Designing a minibinder for a Vibrio algivorus protein

A valine on one of the target's strands is touched by two binder helices at once, and other nonpolar side chains surround it, with charged groups at the margins. The target is a DUF5675 domain-containing protein from Vibrio algivorus, and the binder is a 90-residue helical miniprotein. Every structure here is a computer model, and every effect on binding is predicted from those models rather than measured.

Target sequence: MPELPVYHLKRRYFGFGTFSDWYDVQGNLICNTVEQPWNNNEVGASCVKEGVYVISPFDSPSHGDVYILSAPQLGVTKTPEEGGTRSLCEIHVANTPSELKGCIAPGESFGVVNNQWAVVSSQKAFDKLKELLDNKPAILVIGKA

Starting binder: MREVYRALERYFRERGDERKLRALERYRDLIEEISEDPEEQAILFQLLDAMGISLEEVIRAAREGKFEERVAEAVIVALALLEEVRRELQ

A model of the two together, with the target as the first chain:
Amino acid sequence: MPELPVYHLKRRYFGFGTFSDWYDVQGNLICNTVEQPWNNNEVGASCVKEGVYVISPFDSPSHGDVYILSAPQLGVTKTPEEGGTRSLCEIHVANTPSELKGCIAPGESFGVVNNQWAVVSSQKAFDKLKELLDNKPAILVIGKA
Amino acid sequence: MREVYRALERYFRERGDERKLRALERYRDLIEEISEDPEEQAILFQLLDAMGISLEEVIRAAREGKFEERVAEAVIVALALLEEVRRELQ
Repeated sequence: MPELPVYHLKRRYFGFGTFSDWYDVQGNLICNTVEQPWNNNEVGASCVKEGVYVISPFDSPSHGDVYILSAPQLGVTKTPEEGGTRSLCEIHVANTPSELKGCIAPGESFGVVNNQWAVVSSQKAFDKLKELLDNKPAILVIGKA
Repeated sequence: MREVYRALERYFRERGDERKLRALERYRDLIEEISEDPEEQAILFQLLDAMGISLEEVIRAAREGKFEERVAEAVIVALALLEEVRRELQ
């Protein structure tokens, strides 16, 4: 069993959203992402805390085959039953910050969608990201750019 | 890893840190299992490194019996994250 892949999400914070570059350890840009603005870790209203996460495959009732974040030390559990302050924080297809409730959406680039700064081509980017992750867990380090 | 666990246990016990002792004890069985599995130990070391903690720091702290709080906490966090990884690899 080899070591896990490690990725870095490098965030830039704005009042209208949180926009990031997703890198591997070699510094290659894998995709861009969007999240909600930081709002004091409030459930449904904030991106999640910075830190080290395990991401893993998850069968989302709302979004199908996605990836989900886990970092119990940051209060982020996969499911509400596990007792985290945050749960069901997924990586899934979406374009705009207003579509997200603590989740992360990948895109091929940044752009404007529905009068919001957003990611574009989210399905294409997520398909590529899932192919790269190969239905296996990985380490995602979330921090400032 | 058994030596690191014992050193942390002693460290928290000497400080009277009951909460951290209970947190650490949760991972006793995990420590025993991974001590025989170099690949899982390697993942633990990746998690520590991602948190900015080197294996050398941990070993030195354990040998000297002198942990910085951030190092002691990081080991517990890394064990929690490794537990998550193990669930995914079943």

The binder's third helix runs from the target's N-terminus to Ile139 and that valine, Val52. Its fifth helix covers target Val52, Val54 and the stretch from Ser70 to Gln73. Each mutant is made from the current lead, initially the starting design, and compared with it. Swaps are always in the binder.

1. Does swapping Leu47 to Phe and Leu81 to Ser favour binding or disfavour it? It strongly disfavours it in the prediction. Binder Leu47 rests against target Ile139, while Leu81, on the fifth helix, sits among target Val52, Val54, Ala71 and Gln73. The mutant cannot be placed reliably on the target. Serine probably leaves that largely nonpolar patch uncovered, and phenylalanine may crowd Ile139, but the two effects cannot be separated.

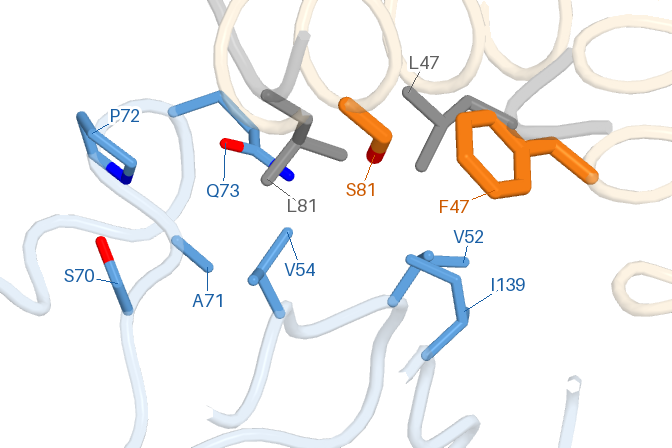
Leu81 to Ser and Leu47 to Phe near target Val52, Val54 and Ile139, with old side chains gray, new ones orange and target residues blue. In every panel, a dashed line is a polar contact in that particular model; the description keeps to bonds found in a majority of the models.

2. Does Glu40 to Tyr with Leu81 to Phe weaken the interaction? Yes, it is predicted to weaken greatly. Binder Glu40 touches only target Met1 in the current lead, and the mutant has no dependable bound model. With both a small polar residue and a large aromatic one faring badly at 81, the spot may suit leucine's particular shape, although each came with a second swap.

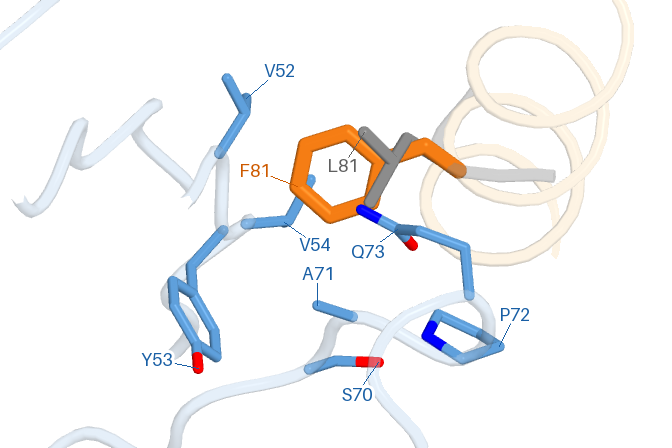
Leu81 to Phe, laid onto the earlier design's pose, beside target Val52, Val54, Ala71 and Gln73.

3. With Glu39 to Thr and Glu84 to Asp, does the binder gain or lose affinity? It loses predicted affinity. Binder Glu39 hydrogen-bonds to the backbone of target Met1, and Glu84 hydrogen-bonds to target Ser70 while lying against Pro72. The mutant's position is uncertain. Both replacements are shorter, so either could fall short of its partner.

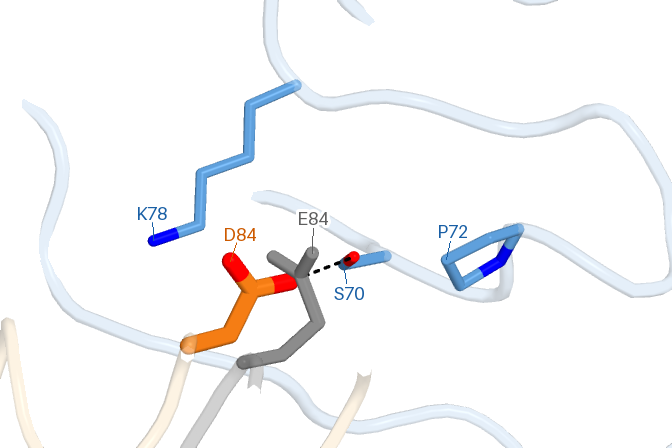
Glu84 to Asp near target Ser70, Pro72 and Lys78.

4. True or false: do Ala50 to Thr and Leu89 to Val leave binding much as it is? False; modelled binding deteriorates sharply. Binder Ala50 faces target Val52, and Leu89, near the end of the fifth helix, reaches target Met1 and Pro137. No convincing complex emerges. Threonine may bring an unwelcome hydroxyl to a greasy surface, and valine has less reach than leucine.

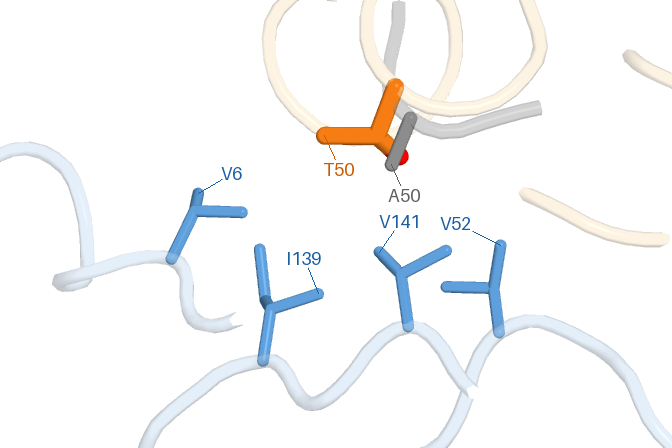
Ala50 to Thr among target Val6, Val52, Ile139 and Val141.

5. Will the target be bound less tightly after Ala50 to Val? No, more tightly, by the prediction. Valine keeps alanine's contact with target Val52 and extends to Val6. The gain comes even though binder Glu40 and Ile43 lose touch with target Met1, and Met51 eases away from Val52. Valine is shaped much like threonine but has no hydroxyl, which suggests that this spot rewards nonpolar bulk. This mutant becomes the current lead.

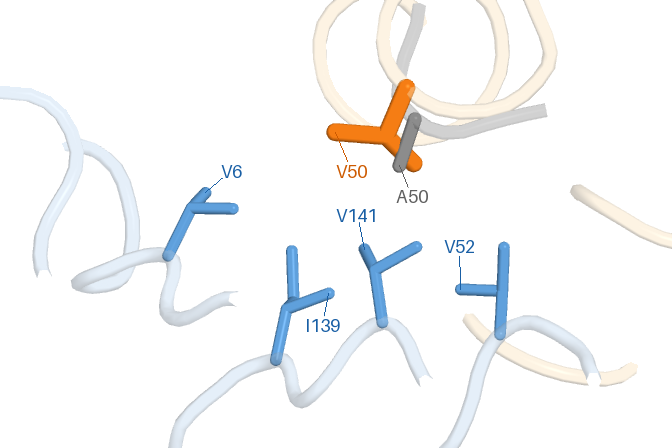
Ala50 to Val among target Val6, Val52, Ile139 and Val141.

6. Is Val50 to Ser with Glu88 to Arg an upgrade? No, it is a large predicted downgrade. Binder Val50 covers target Val6 and Val52, while Glu88 lies against target Ser56 and Pro137 and forms a salt bridge with Lys78. The mutant finds no trustworthy placement. Serine gives up the nonpolar bulk, and arginine may be repelled by the lysine.

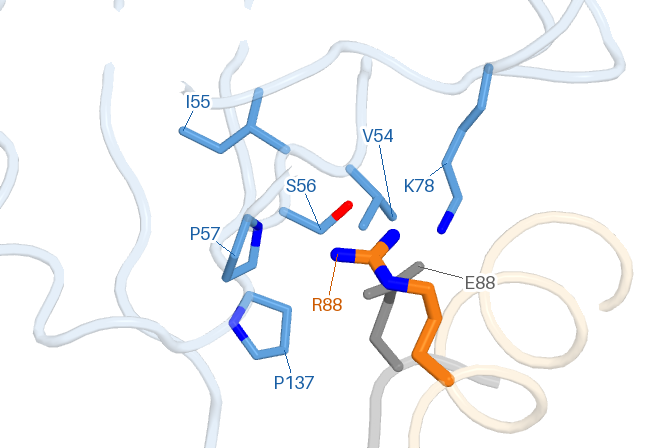
Glu88 to Arg, laid onto the earlier design's pose, near target Ser56, Lys78 and Pro137.

7. Does Glu39 to Tyr with Glu84 to Trp favour binding or disfavour it? The calculation disfavours it heavily. Binder Glu39 no longer holds onto the target in the current lead, whereas Glu84 meets target Val54, Ser70 and Pro72. The mutant's binding mode is unresolved, but suspicion falls on the tryptophan, which is bulky and cannot accept a hydrogen bond from Ser70 as a carboxylate can.

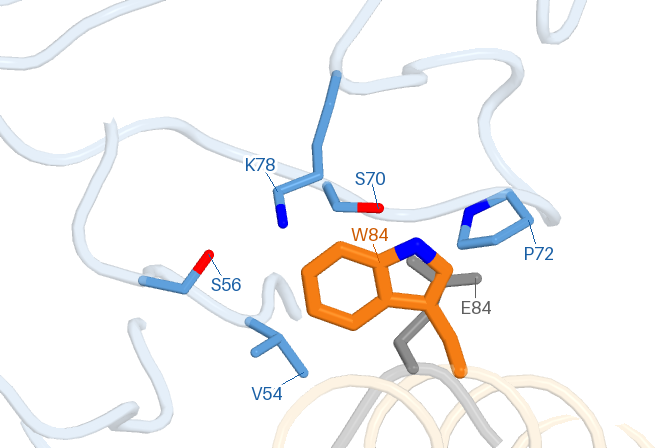
Glu84 to Trp near target Val54, Ser70 and Pro72.

8. Does Val77 to Pro with Glu88 to Arg weaken the interaction? Yes, the modelled interaction is far weaker. Proline retains valine's contact with target Gln73. Arginine lies along target Ser56, Pro57 and Pro137, without the bridge to Lys78. Binder Ala80 and Leu81 pick up target Pro72 and Ala71 respectively, yet that does not compensate. Proline may strain the fifth helix, and the positive charge at 88 is again suspect.

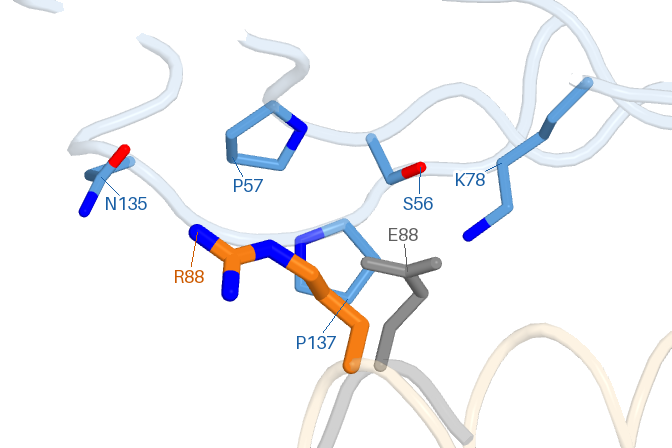
Glu88 to Arg beside target Ser56, Pro57, Lys78 and Pro137.

9. Does the Gln46 to Met mutant gain or lose affinity? Neither; predicted affinity is about the same. On the binder's third helix, Gln46 touches target Glu3, Leu4, Val6 and Ile139 and hydrogen-bonds to the Leu4 backbone. Methionine keeps only the Leu4 and Val6 packing, and binder Leu81 and Val85 slip off target Val54. Perhaps a greasier side chain offsets these losses; the hydrogen bond seems dispensable. The current lead keeps its glutamine.

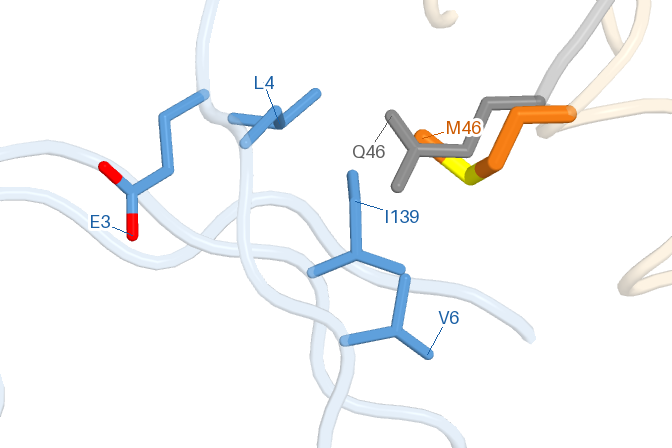
Gln46 to Met beside target Glu3, Leu4, Val6 and Ile139.

10. True or false: do Leu47 to Ala and Glu88 to Arg change binding very little? False; computed binding deteriorates badly. The mutant has no credible docked arrangement. Alanine is probably too short to cover target Ile139 as leucine does, but arginine again replaces the partner of target Lys78, so the importance of Leu47 remains unsettled.

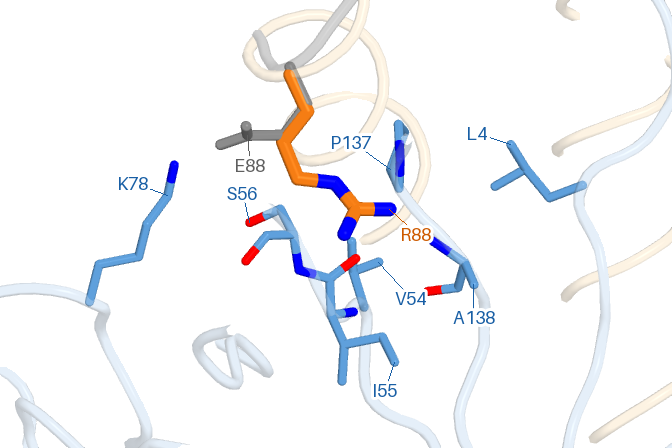
Glu88 to Arg, laid onto the earlier design's pose, near target Val54, Ser56, Lys78 and Pro137.

11. Will the target be bound less tightly after Met51 to Leu and Arg87 to Lys? No, it is expected to be bound more tightly. Leucine settles against target Val52, which methionine only grazes. Lysine forms a salt bridge with target Glu82, where arginine has no lasting contact. Binder Ala80 also gains target Pro72, while Leu89 loses Pro137. Either the firmer packing or the charge pairing could account for the gain, and both swaps enter the current lead.

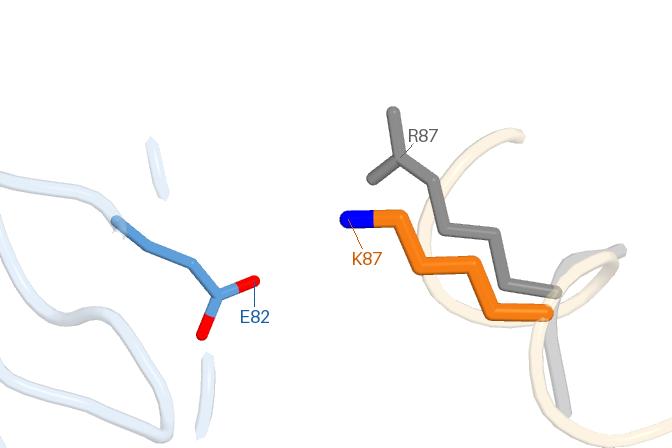
Arg87 to Lys beside target Glu82.

12. Is Phe12 to Leu an upgrade? No, it is more of a predicted sidegrade. This position is on the binder's first helix, away from the interface, and neither side chain engages the target. Phe12 stays.

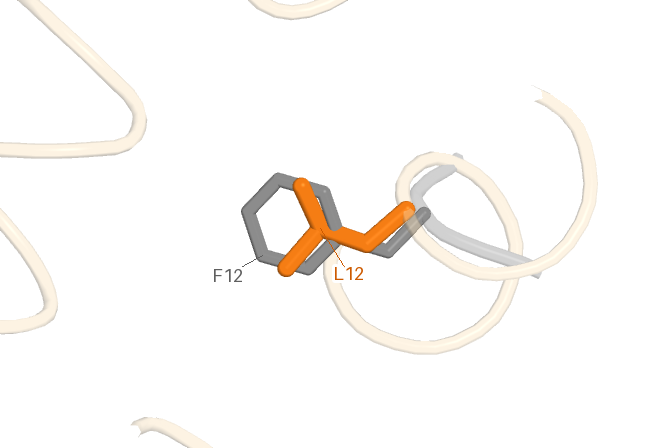
Phe12 to Leu, with no target residue close enough to be drawn.

13. Does Gln46 to Glu with Glu88 to Arg favour binding or disfavour it? It disfavours predicted binding by a wide margin. The mutant cannot be positioned with any certainty. Since methionine is tolerated at 46, losing the hydrogen bond to target Leu4 is an unlikely cause. Like charges are more plausible: the new glutamate would sit by target Glu3, and the arginine by target Lys78.

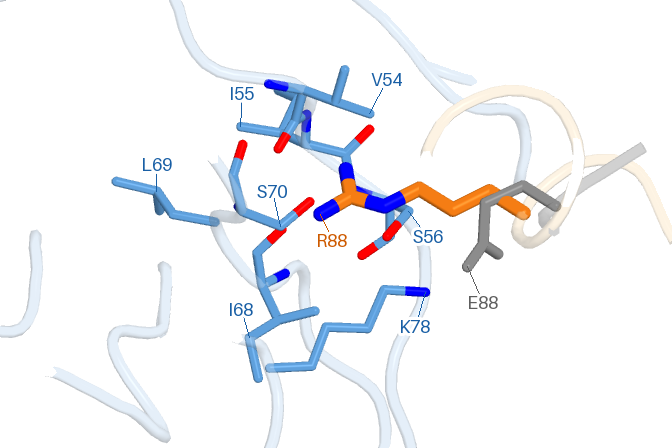
Glu88 to Arg, laid onto the earlier design's pose, near target Val54, Ser56 and Lys78.

14. Does Asp49 to Arg with Val77 to Ala weaken the interaction? No, the modelled interaction tightens. Binder Asp49 has no regular partner on the target, but the longer, positive arginine forms a salt bridge with Glu3. Alanine still touches target Gln73, as valine does. Binder Leu81 gains target Tyr53, and Gln46 loses its packing against Leu4. The bridge is an appealing explanation, though the smaller residue at 77 may also let the helix settle. Both swaps are carried forward.

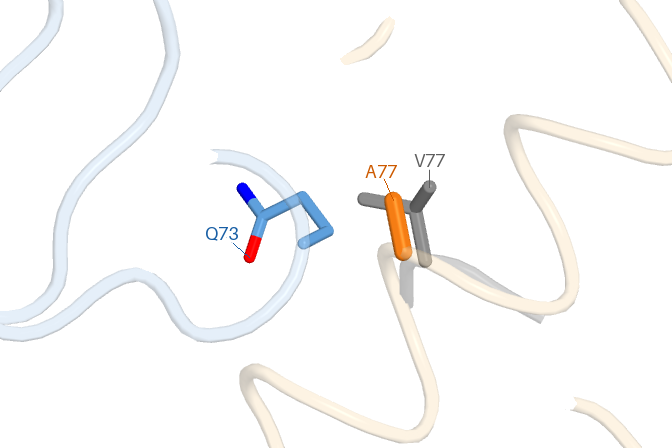
Val77 to Ala beside target Gln73.

15. With Ala42 to Ile and Glu88 to Ala, does the binder gain or lose affinity? It gains predicted affinity. Isoleucine, like the alanine it replaces, only brushes target Glu3. Ala88 keeps target Pro137 but gives up the hydrogen bond to Ser56 and the bridge to Lys78. These contacts do not explain the gain. They do suggest that the bridge is expendable, and that any harm from Arg88 comes from its own charge or bulk. This mutant becomes the current lead.

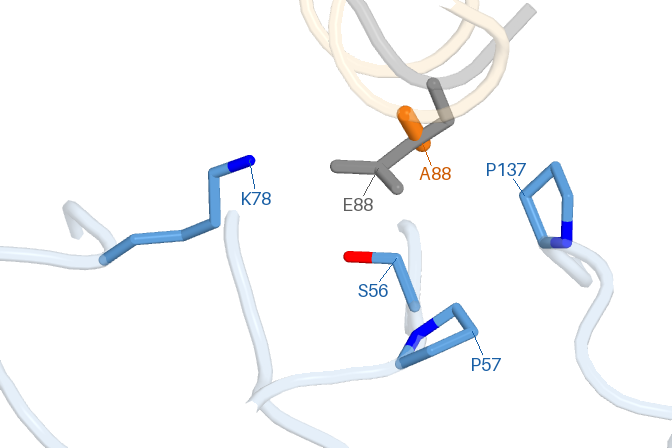
Glu88 to Ala near target Ser56, Lys78 and Pro137.

16. True or false: do Ala77 to Ser and Glu84 to Leu make little difference to binding? False; predicted binding deteriorates severely. Serine still meets target Gln73. Leucine stays against target Ser70 and Pro72 and removes a like charge near Glu82, but loses the Ser70 hydrogen bond and the Val54 contact. Binder Leu81 also withdraws from target Val52, Tyr53 and Ala71, although Ile43 gains Leu4. Glu84 may help seat the whole helix, though serine, a poorer helix former than alanine, could share the blame.

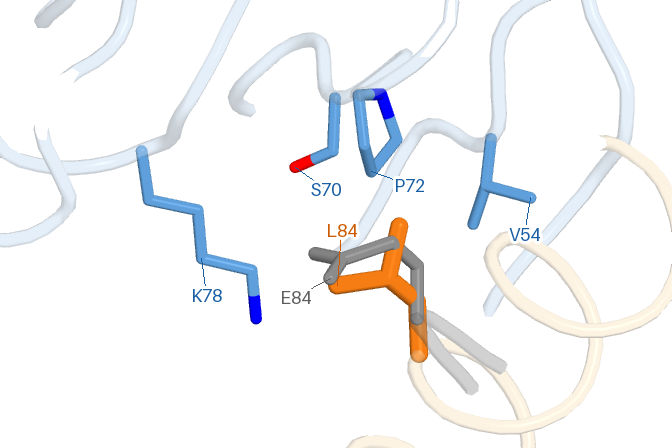
Glu84 to Leu near target Val54, Ser70 and Pro72.

The best design overall is mutant 15, which has a confidently modelled interface and is predicted to bind far better than the start. It carries Ala42 to Ile, Asp49 to Arg, Ala50 to Val, Met51 to Leu, Val77 to Ala, Arg87 to Lys and Glu88 to Ala.

Final binder: MREVYRALERYFRERGDERKLRALERYRDLIEEISEDPEEQIILFQLLRVLGISLEEVIRAAREGKFEERVAEAVIAALALLEEVRKALQ

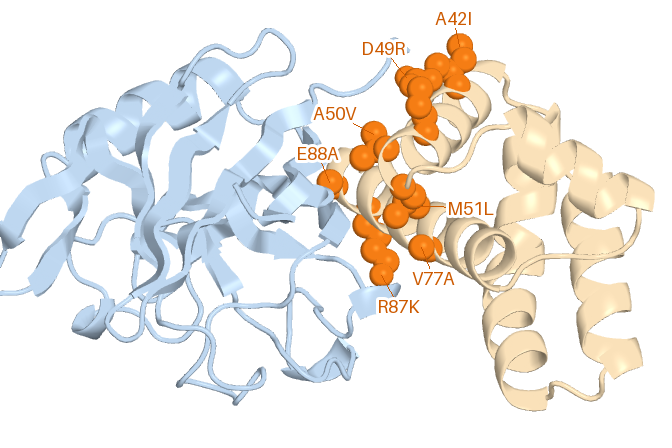
The whole final complex, with the target pale blue, the binder pale orange and side chains that differ from the start as orange spheres.

What does this target want from a binder? The predictions favour medium-sized aliphatic side chains over its nonpolar centre. Binder Val50, Leu51 and Leu81 converge on target Val52, with Leu47 against Ile139, Val85 against Leu4 and Val54, and Leu89 against Pro137. Only Val50 is shown to help by a swap made alone.

Around that centre, they favour a glutamate at binder position 84 to hydrogen-bond with target Ser70, and positive residues at 49 and 87 facing target Glu3 and Glu82. Alanine serves at 77 and 88, and either glutamine or methionine at 46.

The choices to avoid all come from paired swaps, so each is tentative: hydroxyls at 50, proline or serine at 77, glutamate at 46, arginine at 88, valine at 89, and changes to Leu47, Leu81 or Glu84.